Client: The target is a MIP18 family-like domain-containing protein: MLEVLGNVYDPEIPIDIVNLGLIYGIDIKGGNVRITMTMTAPGCPASTQIAGESKILVEEIPGVENVEIEIVWDPPWDPSKMSDDAQQSMGIF

The starting nanobody, numbered sequentially along its chain, is: QVQLQESGGGLEQPGGSLRLSCATSGVASIDYVNGWYRQAPGKQRELVATFLSEDKIRYADFVEGRFTISRDNAKNTVYLQMNGLRPEDTAVYYCHAFVVDSRTGRLYDYWGQGTQVTVSS

The predicted pose of the binder on its target:
């Protein structure tokens, strides 16, 4: 699951959404997958792009029948949610 | 309300070409992912080609460079240029869009009515 999402990138920040810390939750019940995610800023114009790509890639996983994506803003994203590697590459310490 | 209208399907010979069009209304041009799926008789619907962003496109492996997706933002229209047609390309081709509902944050699918493409053997 997370391996597949690691192929989805933010169009403004050249870091995948897993390392950016955008994935808040993944709930799997049989073939039904529900993903809760956020964006780096409220009103991000790339939200449909990121959500749509995530759904397409996850649906390609064998055994996945339905994928629901929900974008949430609470808690708000901040750079501390990025992985250590991502923070280092962006010069954030 | 989101509406998708396909056109351009038809009957063609192997090796021939068709160009599909899909006009989209009811969305802002930058707030949706738009592309093409197909469904052959007795098979599940499968992705053919889609824009993931203005500059990012995904093609299914079976396309093998034969189809090209393009768009005209002024007309809110997405095209599928299909070259090198094969009998196995015979299917109903559906225009599709993803839209995030700003009130709920949920991603929704929207589908057109479909246009038949038939490639005679």
């Amino acid at each position: 699951m997370l391996e597949v999402l690691g192929n989805v990138y933010d169009p403004e920040i050249p870091i995948d959404i897993v390392n950016l810390g955008l994935i808040y939750g993944i709930d799997i019940k049989g073939g039904n997958v529900r993903i809760t995610m956020t964006m780096t800023a409220p009103g991000c114009p790339a939200s449909t792009q990121i959500a749509g790509e995530s759904k397409i890639l996850v649906e390609e996983i064998p055994g996945v029948e339905n994928v629901e994506i929900e974008i949430v803003w609470d808690p708000p994203w901040d750079p501390s949610k990025m992985s250590d590697d991502a923070q280092q590459s962006m010069g954030i310490f | 309300q989101v509406q998708l209208q396909e056109s351009g399907g038809g009957l063609e010979q192997p090796g021939g070409s068709l160009r599909l069009s899909c006009a989209t209304s009811g969305v802002a041009s930058i707030d949706y992912v738009n592309g093409w799926y197909r469904q052959a008789p007795g098979k599940q619907r499968e992705l053919v080609a889609t824009f993931l962003s203005e500059d990012k496109i995904r093609y299914a492996d079976f396309v093998e460079g034969r189809f090209t997706i393009s768009r005209d933002n002024a007309k809110n229209t997405v095209y599928l240029q299909m070259n090198g047609l094969r009998p196995e390309d015979t299917a109903v081709y559906y225009c599709h869009a993803f839209v995030v509902d700003s009130r709920t944050g949920r991603l929704y699918d929207y589908w057109g009515q479909g246009t038949q493409v038939t490639v005679s053997s």

Consultant: All structures and binding effects here are predicted, not measured.

Client: Suppose S53V/K56R were introduced into the binder. What would happen to its binding?

Consultant: It would likely improve, making this the parent sequence. In CDR2, Ser53 packs only against the target's Gln49. Valine also reaches the target's Pro11, Ile50 and Glu53, with a backbone hydrogen bond to that glutamate. Arg56 keeps lysine's salt bridge to the same residue, and binder Glu54 gains contacts with target Pro11 and Gln49. Added nonpolar packing plausibly helps, though neither mutation is isolated.

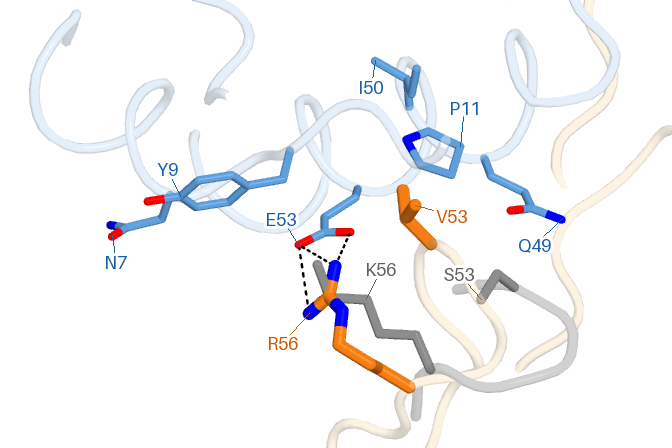
S53V/K56R near target Pro11, Gln49, Ile50 and Glu53, with old side chains gray, new ones orange and target residues blue. Each close-up shows one of several predicted models, with close polar atoms joined by dashes; the text goes by what most predictions agree on, which may be fewer bonds.

Client: What is the expected affinity change for the F98L/V100I variant?

Consultant: None to speak of, so the parent stays. In CDR3, Leu98 covers the same target helix residues as phenylalanine: Gly52, Lys55 and Ile56. Ile100 keeps valine's contacts with target Thr48 and Ile71 and adds Ser47. These hydrophobic swaps seem to do much the same job.

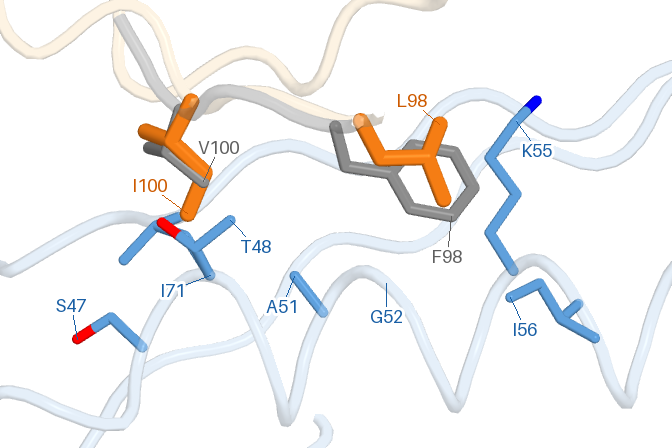
F98L/V100I beside target Ser47, Thr48, Gly52, Lys55 and Ile56.

Client: Categorise Y32Q/V53S/R56K/L107A: affinity-enhancing, affinity-reducing, or affinity-neutral.

Consultant: Affinity-reducing, by prediction. Ser53 gives up valine's broader packing. In CDR3, Leu107 lies against target Ala51, Lys55 and Ile69, with a backbone hydrogen bond to Ile69, whereas alanine only grazes that residue. Binder position 32 stays peripheral and Lys56 retains the salt bridge. The pose shifts, plausibly because two hydrophobic anchors shrink.

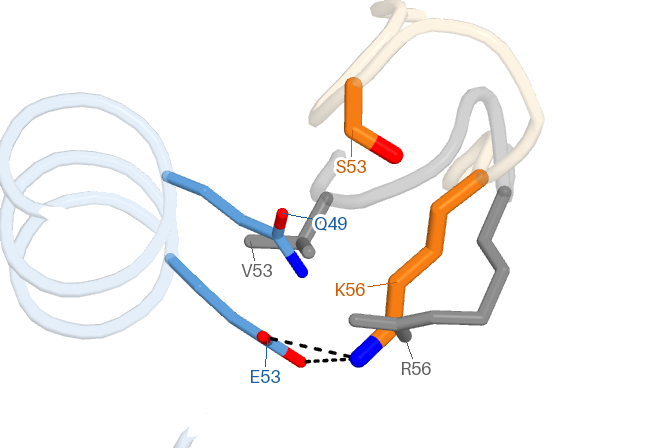
V53S/R56K near target Gln49 and Glu53, with the old binder laid onto the new pose.

Client: Does T50D/V99I reduce the binder's affinity for the target?

Consultant: Yes, predicted affinity falls sharply. Thr50 in CDR2 rests against target Ile56, which aspartate hardly reaches. Binder position 99 only brushes target Thr48 either way. A carboxylate beside a hydrophobic side chain is the likelier culprit, since shedding its water is costly.

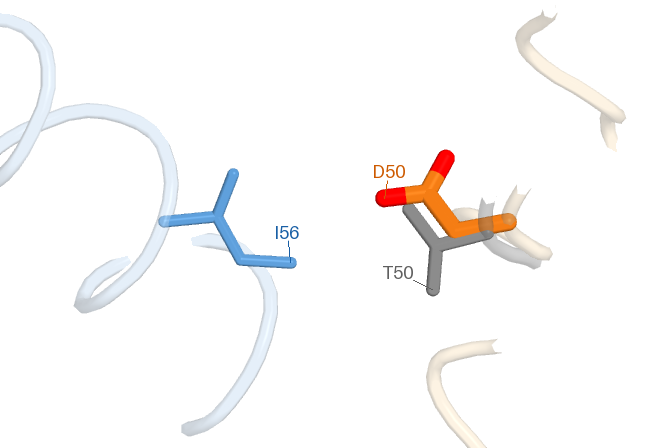
T50D beside target Ile56.

Client: Characterise the binding outcome of S29P/Y32L/F98L/V100I.

Consultant: Improved binding is predicted, and this becomes the parent sequence. Leu98 again matches phenylalanine's contacts, while Ile100 gains target Ser47 and loses Ile71. That pair was neutral alone, which points toward the CDR1 mutations or the combination. Contacts don't explain it: binder position 29 has no stable partner, and 32 still just skims target Thr48. Proline may stiffen the loop.

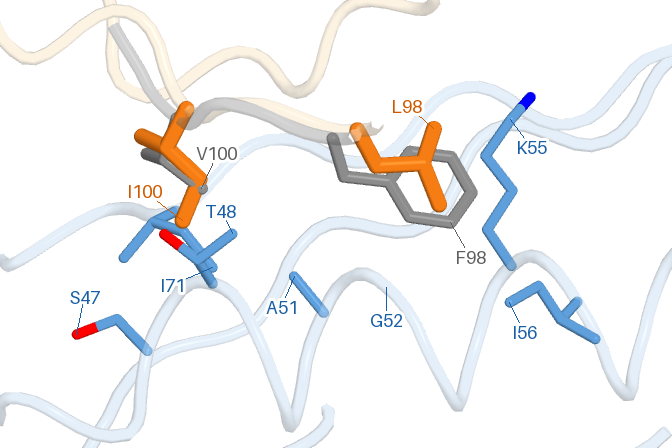
F98L/V100I near target Ser47, Thr48, Gly52, Ile56 and Ile71.

Client: Suppose V53S/I100V were introduced. What would happen to binding?

Consultant: It would probably weaken. Ser53 retains only target Gln49, and binder Glu54 loses target Pro11. Val100 trades target Ser47 for Ile71 and forms a backbone hydrogen bond to Thr48. Since valine served comparably there earlier, I suspect the lost packing at binder position 53.

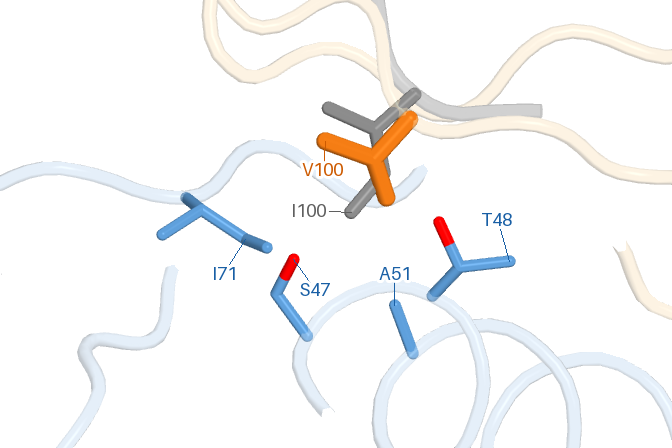
I100V among target Ser47, Thr48, Ala51 and Ile71.

Client: What is the expected affinity change for L32P/L52W?

Consultant: A large decrease. In CDR2, Leu52 packs against target Glu53, and tryptophan spreads onto Gln49 and Ile56 too. However, neighbouring binder Val53 loses its packing and hydrogen bond with target Glu53, so the bulky ring may displace a useful arrangement. Pro32 stays marginal to the interface but could distort CDR1.

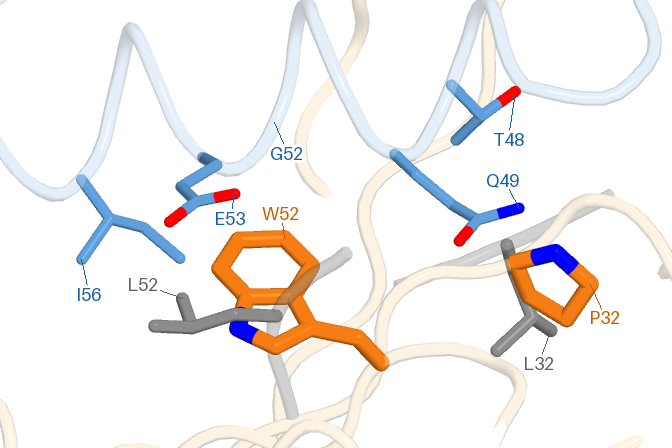
L52W/L32P near target Thr48, Gln49, Glu53 and Ile56.

Client: How would you categorise L52V/D109V?

Consultant: Strongly affinity-reducing in the prediction, with no reliable binding pose. In the parent, Leu52 meets target Glu53, and CDR3's Asp109 forms a salt bridge with target Lys55. Valine has less reach than leucine and cannot replace aspartate's charge, so either mutation could be responsible.

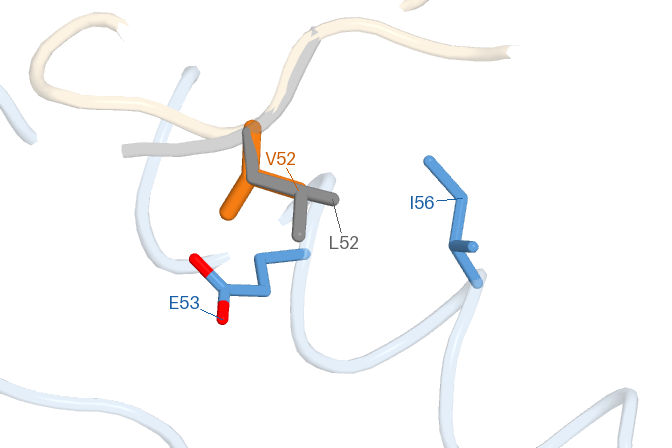
L52V near target Glu53 and Ile56, with the variant laid onto the parent's pose.

Client: Does L52W/E54D/L107V/D109E reduce affinity?

Consultant: Yes, predicted affinity drops steeply, and again the binder cannot be placed with confidence. Both acidic swaps preserve charge but alter reach, where the parent engages target Pro11, Gln49 and Lys55. Trp52 adds bulk, while Val107 shortens the leucine lying between the target's helix and strand. The blame cannot be divided.

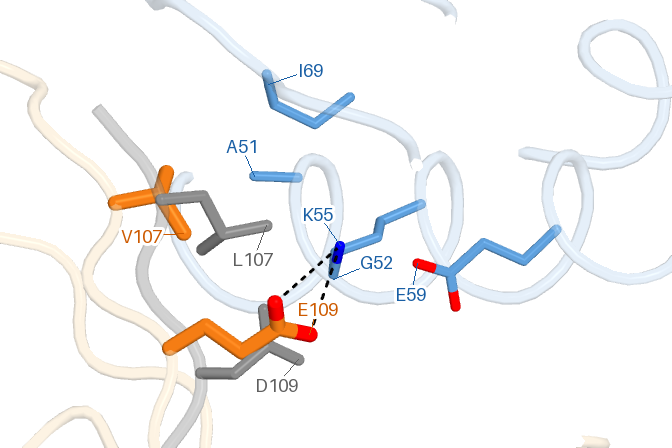
L107V/D109E near target Ala51, Lys55, Glu59 and Ile69.

Client: Characterise the binding outcome of A28P/L32Q.

Consultant: The prediction is improved binding, so both mutations join the parent sequence. Binder position 28 makes no lasting target contact before or after, and Gln32 grazes target Thr48 as leucine did. The contacts offer no explanation. Another proline might restrain CDR1, or glutamine might suit the interface edge.

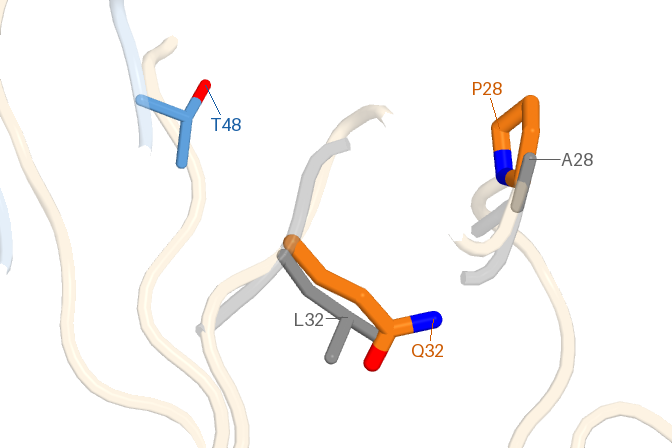
L32Q/A28P with target Thr48.

Client: Suppose F51L/T104F were introduced. What would happen?

Consultant: Binding would probably weaken greatly. Binder Phe51 lightly touches target Ile56, and binder Thr104 brushes target Glu70 and Ile71; neither replacement holds a contact. Binder Val53 also loses target Pro11, Ile50 and its backbone hydrogen bond. The effect may be indirect, perhaps because Phe51 supports CDR2's shape.

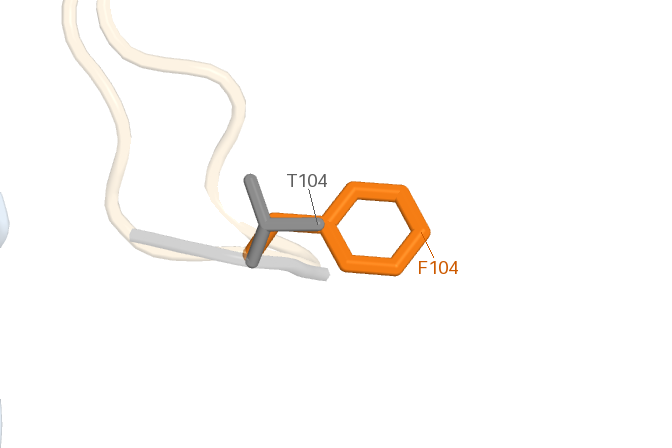
T104F, with no target residue close enough to be drawn.

Client: What is the expected affinity change for V53S/L107A?

Consultant: A large decrease. Ser53 hydrogen-bonds to target Gln49 but surrenders valine's packing. Ala107 keeps the backbone bond to target Ile69 while losing leucine's packing against Ala51, Lys55 and Ile69. Hydrogen bonds apparently cannot make up for the missing hydrophobic side chains.

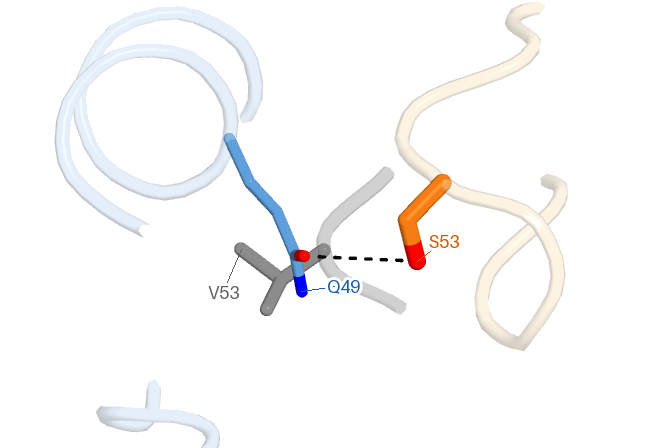
V53S beside target Gln49, with the old binder laid onto the new pose.

Client: Which category fits G105V/L107D?

Consultant: Strongly affinity-reducing, as modelled, with no dependable pose. The parent's Gly105 and Leu107 pair backbone to backbone with Ile71 and Ile69 on the target's strand. Valine may not tolerate glycine's backbone geometry, and aspartate brings charge to a largely nonpolar site. Either could disrupt the pairing.

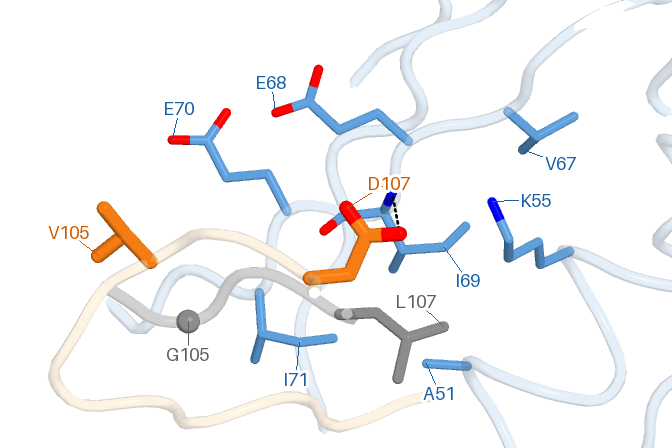
L107D/G105V near target Ala51, Lys55, Ile69 and Ile71.

Client: Does D31Y/V53S/L98F/L107A reduce affinity?

Consultant: Yes, it is predicted to fall greatly, and the pose shifts. Tyr31 loses aspartate's faint contact with target Thr48, and Phe98 gains target Ala51 but loses Ile56. Ser53 retreats to target Gln49, while Ala107 scarcely reaches target Ile69. That last pair was already very damaging alone, so the others need not be at fault.

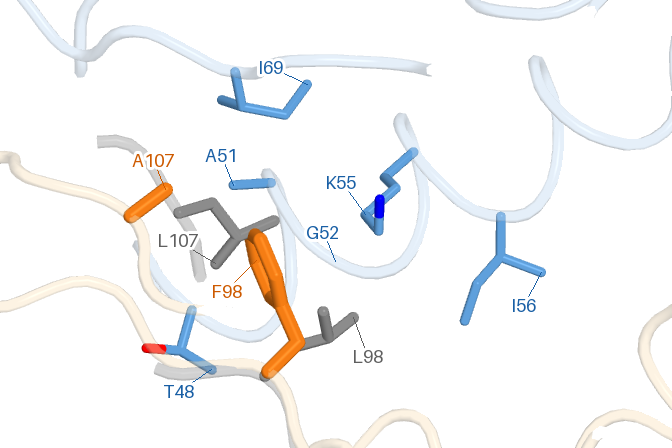
L98F/L107A near target Ala51, Gly52, Lys55, Ile56 and Ile69.

Client: Characterise the binding outcome of I100V/R103E.

Consultant: Essentially unchanged binding is predicted, so the parent stays. Val100 keeps target Thr48 and exchanges Ser47 for Ile71. Binder position 103 has no persistent target contact with either charge, probably explaining why the reversal is tolerated. This also strengthens the case against Ser53 in V53S/I100V.

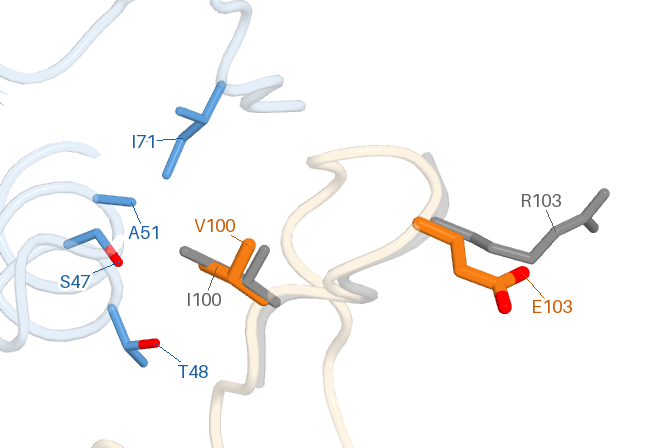
I100V/R103E, with target Ser47, Thr48, Ala51 and Ile71.

Client: Suppose I30V/L98I/R106K/L107I were introduced. What would happen to binding?

Consultant: It would probably weaken greatly. Val30 loses a slight contact with target Pro45, and Ile98 loses target Lys55. Arg106 packs against target Glu70, despite the like charge of target Arg34 nearby, whereas lysine makes only glancing contacts. Ile107 keeps leucine's partners, but binder Asp109 now sits near target Glu59, another negative charge. Several small penalties may add up.

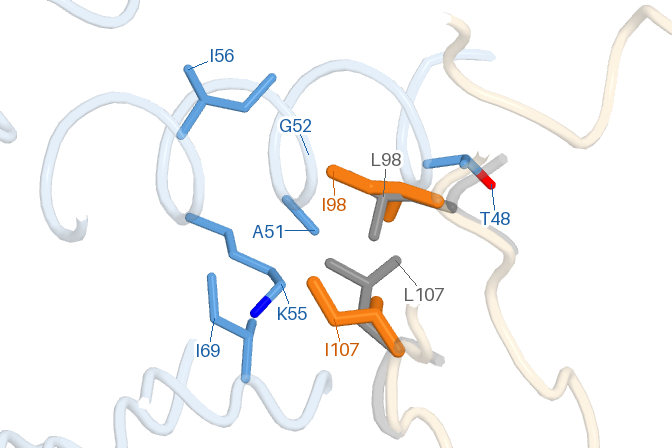
L107I/L98I near target Ala51, Gly52, Lys55, Ile56 and Ile69.

Client: Which design is best overall?

Consultant: The parent carrying A28P/S29P/Y32Q/S53V/K56R/F98L/V100I. It has a confidently modelled interface and is predicted to bind far better than the start: QVQLQESGGGLEQPGGSLRLSCATSGVPPIDQVNGWYRQAPGKQRELVATFLVEDRIRYADFVEGRFTISRDNAKNTVYLQMNGLRPEDTAVYYCHALVIDSRTGRLYDYWGQGTQVTVSS

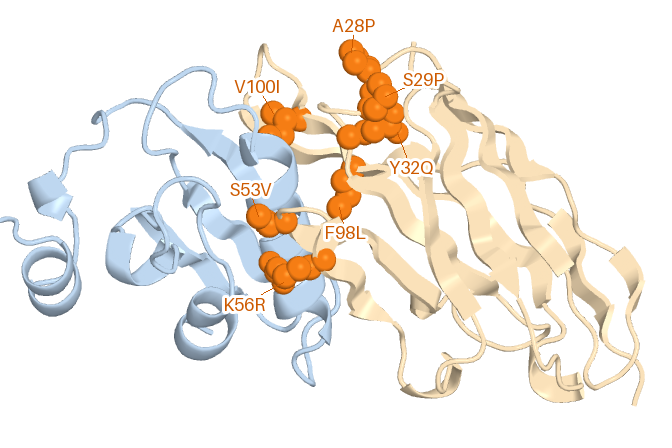
The final complex, with the target pale blue, the binder pale orange and side chains that differ from the start as orange spheres.

Client: What does this target want from a binder?

Consultant: The predictions favor close hydrophobic packing along its helix, from Ser47 to Glu60, and backbone pairing with its strand at Ile69 and Ile71. The best-supported binder anchors are Val53, against target Pro11 and Ile50, and Leu107, between helix and strand. Binder position 98 accepts leucine or phenylalanine, and 100 valine or isoleucine. Around these, the favored design pairs binder Arg56, Arg58 and Asp109 with target Glu53, Glu60 and Lys55, respectively. Prolines at binder positions 28 and 29 accompany predicted gains without steady target contact.

The predictions also favor keeping binder Thr50, Phe51, Leu52 and Gly105, although each was only changed alongside other mutations. They argue against shrinking the two anchors, adding tryptophan at binder position 52, or putting aspartate against the nonpolar surface at binder positions 50 and 107.